The target is the acid stress protein IbaG from Betaproteobacteria. An antibody Fv meets it along the first helix and the loop and strand that follow, with further contacts on neighbouring helices.

Target sequence: MTAEQLRSLIAAGLPCEHLDVSGDGRHWYATVVSPAFEGKRPVQRHQMVYATLGQRLHTDEVHALSMKTLTPAEWRAQAESARG

Starting Fv: VH: EVQLLESGGGLVQPGGSLRLSCAASGFISDLSLVSWVRQAPGKGLEWVSSIFVFMGLTYYADSVKGRFTISRDNSKNTLYLQMNSLRAEDTAVYYCAREEYDKKDYYTTMDVWGQGTTVTVSS VL: QAVLTQPASLSASPGASASLTCTLRSGFRVSNYAIYWYQQKPGSPPQYLLRYLSDANKQQGSGVPSRFSGSKDASANAGILLISGLQSEDEADYYCMIVDMGDRVFGGGTKLTVL

Predicted complex (target, then binder):
């Protein structure tokens, strides 16, 4: 499993305005920015991302996935706070 | 340029089996999806199944789960749809279509289609 | 389960505009989905036209004229395909599609007649 492969799995199931995936093959880090998260609580958003991965979670190919799940509005607000 | 060609359609009785092929010419990336989409006579489009060509992850519509199997050959230039326990409602033109990953736009879906192959399920 | 509803037919004059709607079932908000559009002429396979998620995230299919555009009407819970400057070759069937958790869901299609 490569970061680009993991990125493609998420993108195939979830509309993304921004998607970044990094990791060393065991621990993965994702920033997922999607309008589909509007009105969703963080647990729901994580479940939506996990659903795109299907059977991959059961094969330990994705051993640990840390994720930041944001709406586009939350992403823009975060970027403005970091400048300030 | 990628071109897709379906084959294997024909007349089959209810309960029978048929295997469709989708032959790809040109480059198919390791991040591509290929989908089967069907269209019954005079009806609209219905998604059937998809496969990540390299990774082998598969998806099925509820109407075909347990009866249809999508797969690929070792070269990954040919995709198959094995159709078992066929029913009259499976009568349709079956298309294969490529869905490509685009790093900038994430996915362009079903941007290349084959010509279709006709399956008729009739007594 | 997602369902996309399209009017069965629509007529418009050459040079006019046509607005084709794709309405999502209650419980599925159009703002949460990218709307994909396909054109199909008789005897031919479908052809990809465009995808619309937002004004900041949209894609025109290769070789598709700019007179084809996508949008959304949130109050109607619908995706919109706008075809301006209608030409006789625009007479075709038009399908919308969404991806819902990996499932590709098509609308029933609209037959556009250019009179």
């Amino acid at each position: 499993m490569t970061a680009e492969q993991l990125r493609s799995l998420i993108a195939a199931g979830l509309p993304c305005e921004h998607l970044d995936v990094s990791g060393d093959g065991r621990h993965w880090y994702a920033t997922v920015v999607s309008p589909a998260f509007e009105g969703k609580r963080p647990v729901q958003r994580h479940q939506m991302v996990y659903a795109t991965l299907g059977q991959r979670l059961h094969t330990d190919e994705v051993h640990a996935l840390s994720m930041k799940t944001l709406t586009p509005a939350e992403w823009r607000a975060q970027a403005e706070s970091a400048r300030g | 340029e990628v071109q897709l060609l379906e084959s294997g359609g024909g007349l089959v009785q209810p309960g029978g089996s048929l295997r469709l092929s989708c032959a790809a010419s040109g480059f198919i990336s390791d991040l591509s999806l290929v989908s089967w989409v069907r269209q019954a006579p005079g009806k609209g489009l219905e998604w059937v199944s998809s496969i990540f060509v390299f990774m082998g992850l598969t998806y099925y519509a509820d109407s075909v789960k347990g009866r249809f199997t999508i797969s690929r050959d070792n070269s990954k230039n040919t995709l198959y749809l094995q159709m078992n326990s066929l029913r009259a409602e499976d009568t349709a033109v079956y298309y294969c279509a490529r869905e490509e990953y685009d790093k900038k736009d994430y996915y362009t879906t079903m941007d290349v289609w084959g010509q279709g192959t006709t399956v008729t399920v009739s007594s | 389960q997602a369902v996309l509803t399209q009017p069965a037919s629509l007529s418009a004059s050459p040079g006019a505009s046509a607005s084709l709607t794709c309405t999502l079932r209650s419980g599925f908000r159009v703002s949460n989905y990218a709307i994909y559009w396909y054109q199909q002429k008789p005897g031919s396979p479908p052809q990809y036209l465009l995808r619309y998620l937002s004004d900041a995230n949209k894609q025109q299919g290769s070789g598709v004229p700019s007179r084809f555009s996508g949008s959304k009407d949130a109050s109607a819970n619908a995706g919109i395909l706008l075809i301006s400057g209608l030409q006789s070759e625009d007479e075709a069937d038009y399908y919308c599609m969404i991806v819902d958790m990996g499932d590709r869901v098509f609308g029933g299609g609209t037959k556009l007649t250019v009179l």

All structures and binding effects here are computed, and none is measured. Numbering is sequential along each chain. Binder residues are marked heavy or light, and unmarked residues belong to the target. Each trial modifies the baseline, meaning the best design so far.

## Trial 1: heavy 106 and light 56

Heavy Y106L/light A56S is predicted to be a stronger binder than the starting design. Heavy Tyr106, in CDR-H3, lies against Arg7, Ala11, Cys16 and Leu19 and hydrogen-bonds to the Leu19 backbone. Leucine gives up that bond and settles on Cys16, His18 and Leu19, a patch that may suit a compact nonpolar group. Light position 56, in CDR-L2, has no lasting contact in either form, although its contribution cannot be separated. Both substitutions enter the baseline.

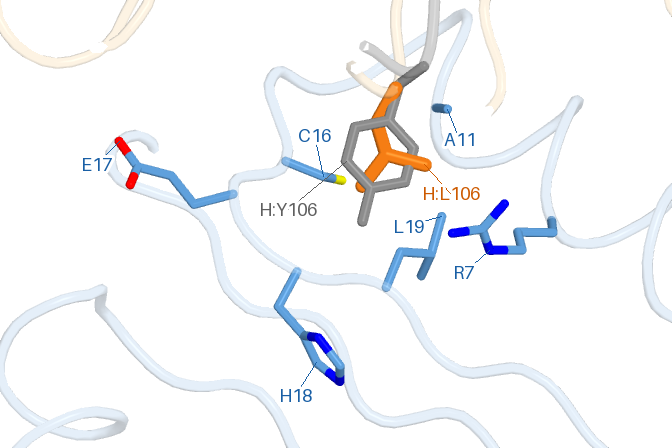
Heavy Y106L beside target Arg7, Ala11, Cys16, His18 and Leu19, with the old side chain gray, the new one orange and target residues blue. Throughout, dashed lines are the polar contacts of just the one model drawn; the discussion ignores those that don't recur across predictions.

## Trial 2: heavy 107 and light 53

In the heavy Y107M/light L53Y variant, predicted binding is severely impaired. In the baseline, heavy Tyr107 of CDR-H3 only grazes Ala11, while light Leu53 of CDR-L2 rests on Pro35. A tyrosine ring may fit poorly against the proline, but the variant cannot be placed reliably and either substitution could be responsible. Neither is kept.

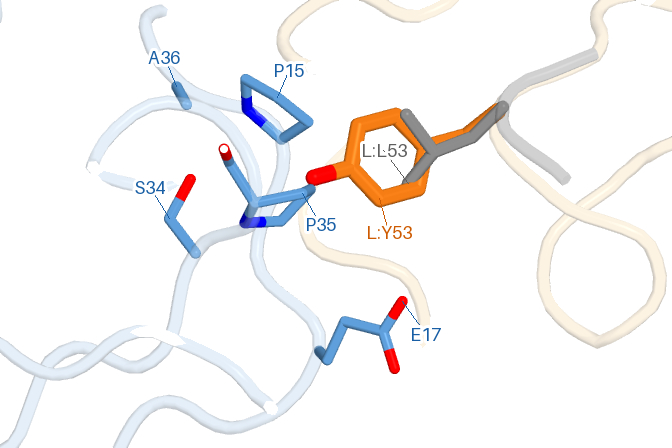
Light L53Y, laid onto the baseline pose, near target Pro15, Glu17 and Pro35.

## Trial 3: heavy 101 and light 29

The computed effect of heavy Y101Q/light R29Y on binding is strongly detrimental. Heavy Tyr101, in CDR-H3, hydrogen-bonds to Arg7 and covers Ser8, whereas light Arg29, in CDR-L1, just reaches Glu38 and Gly39. No dependable complex emerges for the variant. Loss of the ring against the helix is the likelier cause, though the pair does not isolate it. The baseline stands.

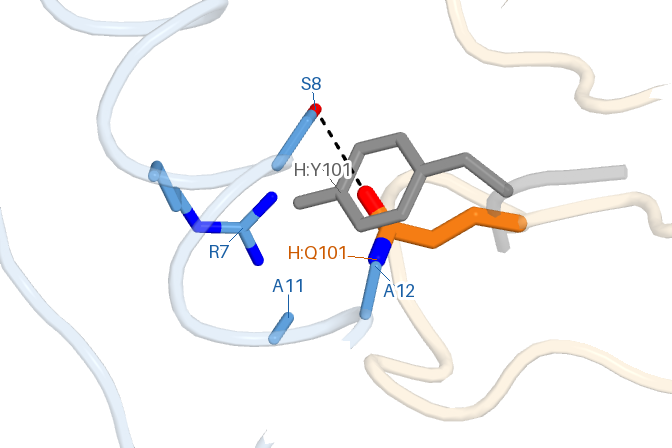
Heavy Y101Q with target Arg7, Ser8, Ala11 and Ala12.

## Trial 4: heavy 52 and light 101

Judged against the baseline, heavy F52I/light M101W has a far looser predicted hold. Heavy Phe52, in CDR-H2, spans Ser8, Leu9 and Ala12, and light Met101, in CDR-L3, meets Met48 and Ala51. One substitution trades a flat ring for a branched chain, the other a flexible chain for a bulky ring. Either could spoil the packing, but the variant's geometry is uncertain. Both are dropped.

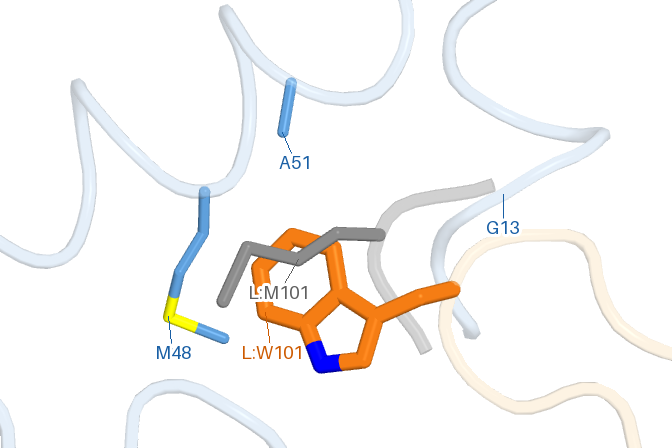
Light M101W with target Gly13, Met48 and Ala51.

## Trial 5: heavy 101

For heavy Y101F, the computed verdict is much worse binding. Phenylalanine keeps the ring that covers Ser8 but lacks the hydroxyl with which tyrosine can bond to Arg7. The hydroxyl therefore appears important in this baseline. Without a trustworthy model of the variant, it is unclear whether it acts through that bond or by helping to seat the loop. Tyrosine stays.

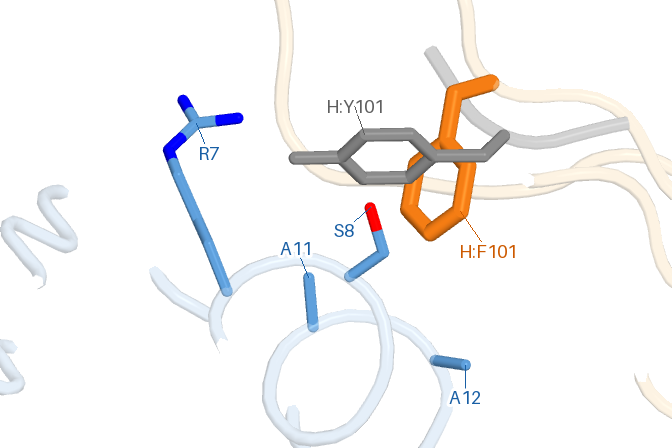
Heavy Y101F with target Arg7, Ser8, Ala11 and Ala12.

## Trial 6: heavy 30 and light 32

Heavy D30I/light N32Y, in CDR-H1 and CDR-L1, weakens predicted binding. Heavy Asp30 hydrogen-bonds to Gln5, which an isoleucine side chain cannot do. Light Asn32 sits against Ala36, where tyrosine would need more room. The variant's placement is uncertain, so both explanations remain conjecture, and the pair is set aside.

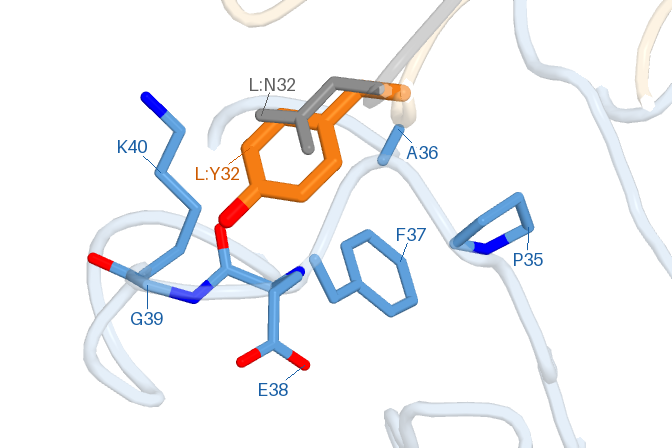
Light N32Y, laid onto the baseline pose, near target Pro35, Ala36 and Glu38.

## Trial 7: heavy 105

As a variant of the baseline, heavy D105Y is predicted to be a much stronger binder. This CDR-H3 position merely brushes Cys16 with either side chain, so direct contact does not explain the gain. Elsewhere, light Asn32 gains a hydrogen bond to the Pro35 backbone, light Leu53 reaches Pro15, and heavy Tyr101 loses its bond to Arg7, which is evidently dispensable here. Replacing a charge with a ring may alter how the Fv sits. The substitution is carried forward.

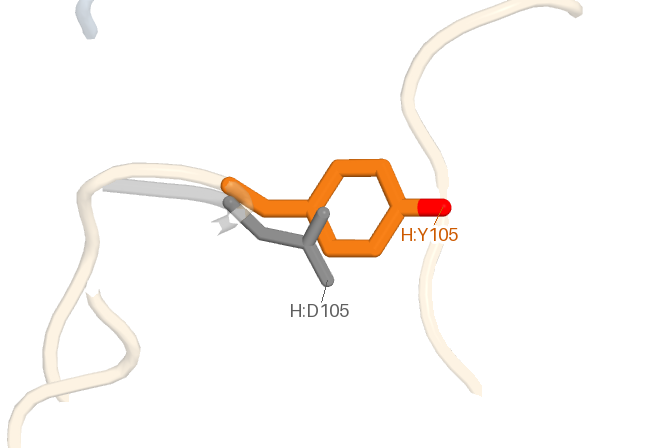
Heavy D105Y, with no target residue close enough to be drawn.

## Trial 8: heavy 55 and 107

With heavy M55W/Y107S, modelled binding is improved. At heavy position 55 in CDR-H2, tryptophan retains the contacts with Met1 and Gln5 and the backbone hydrogen bond to Arg56, while exchanging Leu9 for Glu61. Heavy Ser107 skims Ala11, as the tyrosine does. Hydrogen bonds appear from heavy Asp30 to Gln5, light Ser54 to Glu17 and light Asn57 to the Cys16 backbone, while CDR-L3 loses contacts with Ala51 and Gly13. This trial alone cannot divide the credit. Both substitutions are kept.

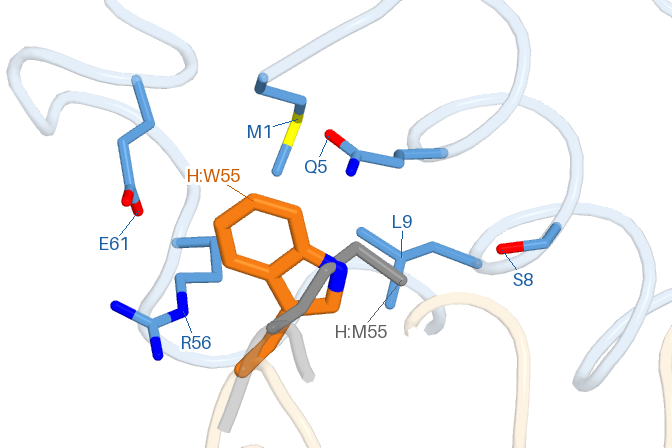
Heavy M55W with target Met1, Gln5, Leu9, Arg56 and Glu61.

## Trial 9: heavy 55

The predicted effect of heavy W55M is about neutral. Methionine returns to Leu9 in place of Glu61 and preserves the other contacts. Since the indole can go at no evident cost, the preceding gain probably comes from heavy Y107S. The baseline retains tryptophan.

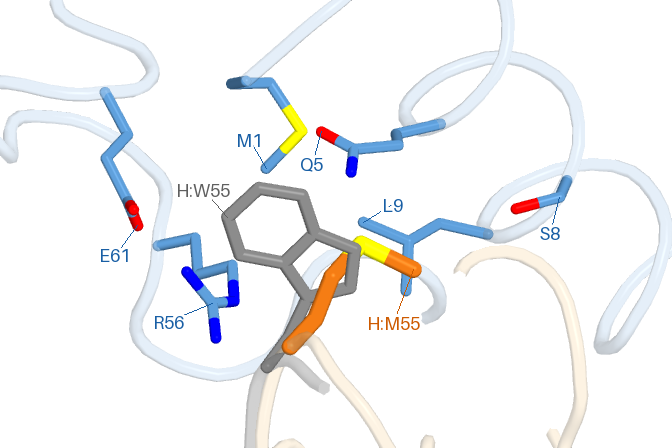
Heavy W55M with target Met1, Gln5, Leu9, Arg56 and Glu61.

## Trial 10: heavy 52

Compared with the baseline, heavy F52W is expected to hold the target far more loosely. Tryptophan touches the same Ser8, Leu9 and Ala12, but heavy Leu31 parts from Ser8, light Leu53 leaves Glu17, and light Asn32 loses its bond to Pro35. The larger ring seems to fit only by shifting the rest of the interface. Phenylalanine stays.

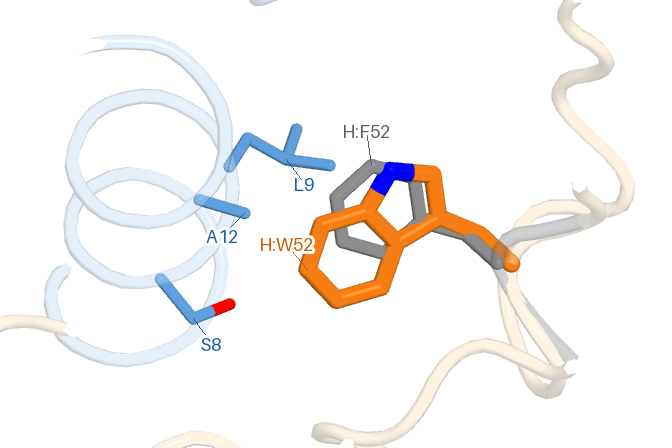
Heavy F52W with target Ser8, Leu9 and Ala12.

## Trial 11: heavy 101

The verdict on heavy Y101L is worse predicted binding. Tyrosine now lies across Arg7, Ser8 and Ala11, whereas leucine reaches only Ser8. A new salt bridge from heavy Lys103 to Glu4 and a backbone hydrogen bond from heavy Leu31 to Ser8 do not compensate. Taken with phenylalanine, this suggests that both the ring and its polar tip are useful. Leucine is not adopted.

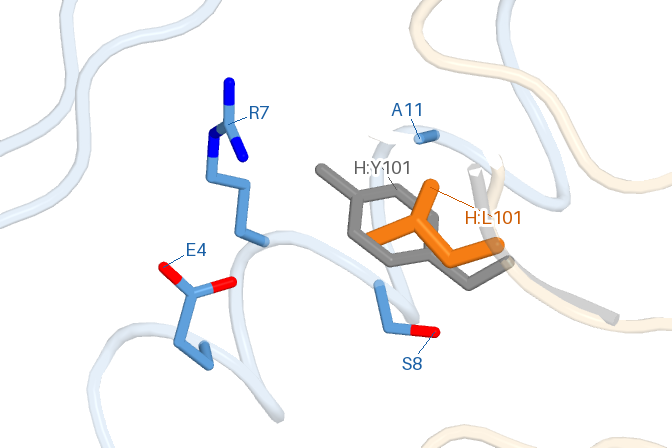
Heavy Y101L with target Glu4, Arg7, Ser8 and Ala11.

## Trial 12: heavy 55

Heavy W55N strengthens predicted binding. Asparagine gives up the packing against Met1, Gln5 and Glu61 but keeps the backbone bond to Arg56. Neighbouring heavy Phe54 gains contact with Met1 and Leu9, while light Asn57 loses its bond to Cys16. A side chain smaller than methionine or tryptophan may let the adjacent ring cover this nonpolar patch. Asparagine joins the baseline.

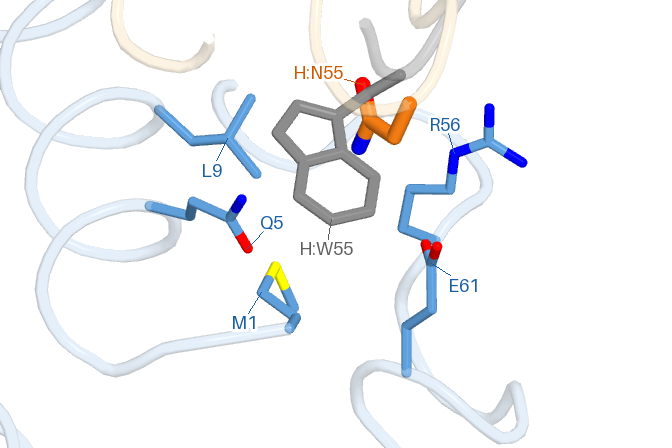
Heavy W55N with target Met1, Gln5, Leu9, Arg56 and Glu61.

## Trial 13: light 34

Light A34S is computed to be a weaker binder than the baseline. Both side chains at this CDR-L1 position make only glancing contact with Pro15. Light Asn32 loses its bond to Pro35, although heavy Leu57 gains contact with Arg56 and light Asn57 bonds to Glu17. The added hydroxyl may disturb the loop, but the contacts give no clear cause. Alanine is retained.

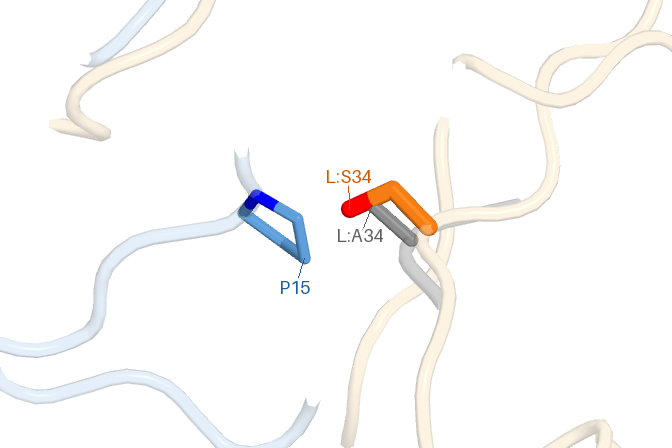
Light A34S with target Pro15.

## Trial 14: light 53 and 54

In the light L53Y/S54N variant, modelled binding is greatly impaired. Light Leu53 bridges Pro15, Glu17 and Pro35. Tyrosine keeps the latter two and bonds to Glu17, but leaves Pro15, while light Asn54 lacks the serine's bond to Glu17. Heavy Tyr101 also loses Arg7 and Ala11. Both variants containing light L53Y fare badly, which casts suspicion on the ring without isolating it. The baseline is unchanged.

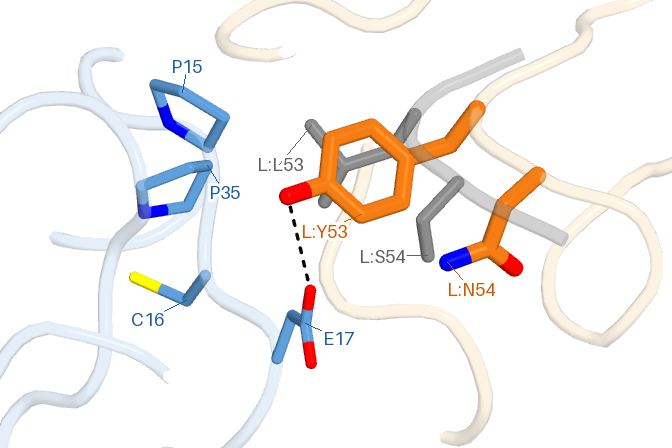
Light L53Y/S54N with target Pro15, Cys16, Glu17 and Pro35.

## Trial 15: light 32 and 51

The effect of light N32I/R51V on predicted binding is sharply detrimental. Isoleucine contacts Pro35 and Ala36 but cannot supply the asparagine's hydrogen bond to the target backbone. In the framework, light Val51 loses the arginine's faint contact with Pro15, and nearby light Leu53 comes away from Pro35. The arginine may support CDR-L2, although either substitution could account for the loss. Neither is kept.

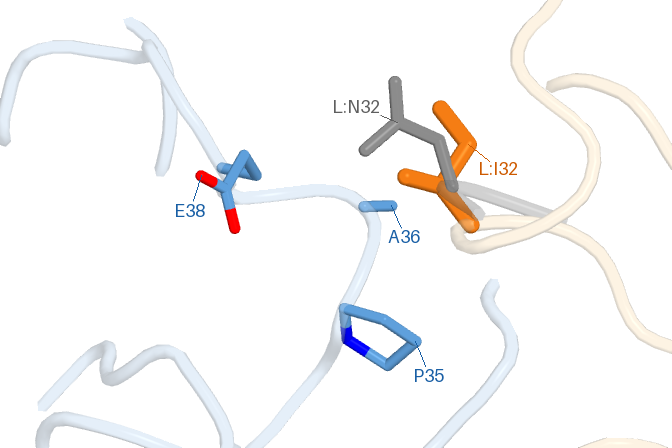
Light N32I with target Pro35, Ala36 and Glu38.

## Trial 16: light 57

Against the baseline, the modelled hold of light N57H is neither clearly firmer nor looser. This CDR-L2 asparagine lies at the fringe of Cys16 and Glu17. Histidine leans on Glu17 and bonds to its backbone, but light Leu53 loses that same residue, so the changes may cancel. Asparagine stays.

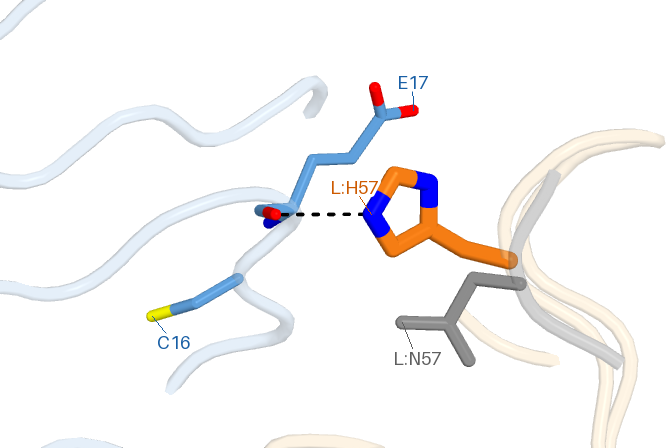
Light N57H with target Cys16 and Glu17.

## Trial 17: light 29 and 32

For light R29K/N32F, predicted binding is roughly steady. Light position 29 has no persistent contact in either form. Light Phe32 gives up the bond to Pro35 and lies against Ala36 and Glu38, while light Ser56 bonds to Glu17 and light Asn57 to the Cys16 backbone. The Pro35 bond thus appears replaceable when other contacts form. The pair is not carried forward.

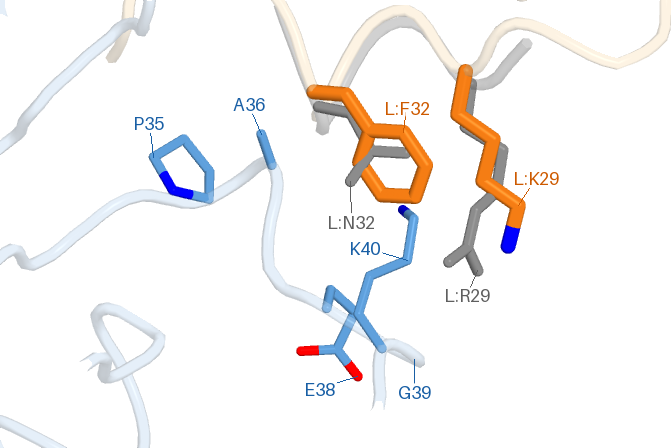
Light R29K/N32F with target Pro35, Ala36, Glu38, Gly39 and Lys40.

## The resulting interface

The best design is that of trial 12, which carries heavy M55N/D105Y/Y106L/Y107S and light A56S. It is predicted to bind far better than the start, and its interface is modelled with confidence.

Final Fv: VH: EVQLLESGGGLVQPGGSLRLSCAASGFISDLSLVSWVRQAPGKGLEWVSSIFVFNGLTYYADSVKGRFTISRDNSKNTLYLQMNSLRAEDTAVYYCAREEYDKKYLSTTMDVWGQGTTVTVSS VL: QAVLTQPASLSASPGASASLTCTLRSGFRVSNYAIYWYQQKPGSPPQYLLRYLSDSNKQQGSGVPSRFSGSKDASANAGILLISGLQSEDEADYYCMIVDMGDRVFGGGTKLTVL

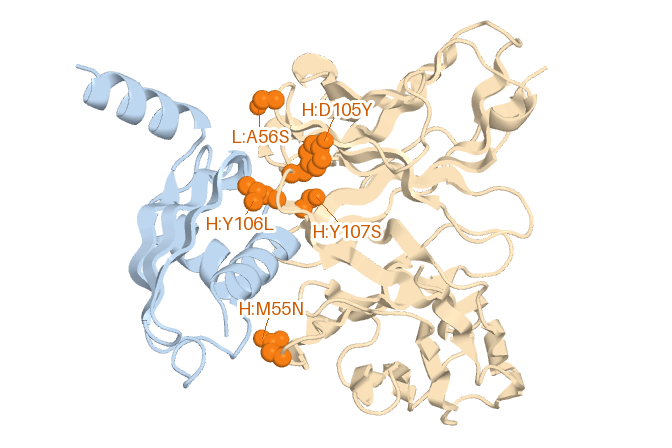
The whole final complex, with the target pale blue, the binder pale orange and side chains that differ from the start as orange spheres.

The predictions favor aromatic rings of particular sizes along IbaG's first helix: heavy Tyr101 over Glu4, Arg7, Ser8 and Ala11, and heavy Phe52 on Leu9 and Ala12. Heavy Phe54 covers Met1, Gln5 and Leu9, beside a small polar residue at heavy 55 whose backbone bonds to Arg56. In CDR-H3, they favor tyrosine over aspartate at heavy 105, probably serine at heavy 107 and, less certainly, leucine at heavy 106 against Cys16, His18 and Leu19.

On the light chain, the favored arrangement places nonpolar Leu53 between target Pro15 and Pro35, with hydrogen bonds from light Ser54 to Glu17 and light Asn32 to the Pro35 backbone. Light positions 32 and 57 allow some variation.

The predictions disfavor tryptophan at heavy 52, phenylalanine or leucine at heavy 101, and serine at light 34. Tyrosine at light 53 and removal of light Arg51 are also suspect, though only on the evidence of paired substitutions.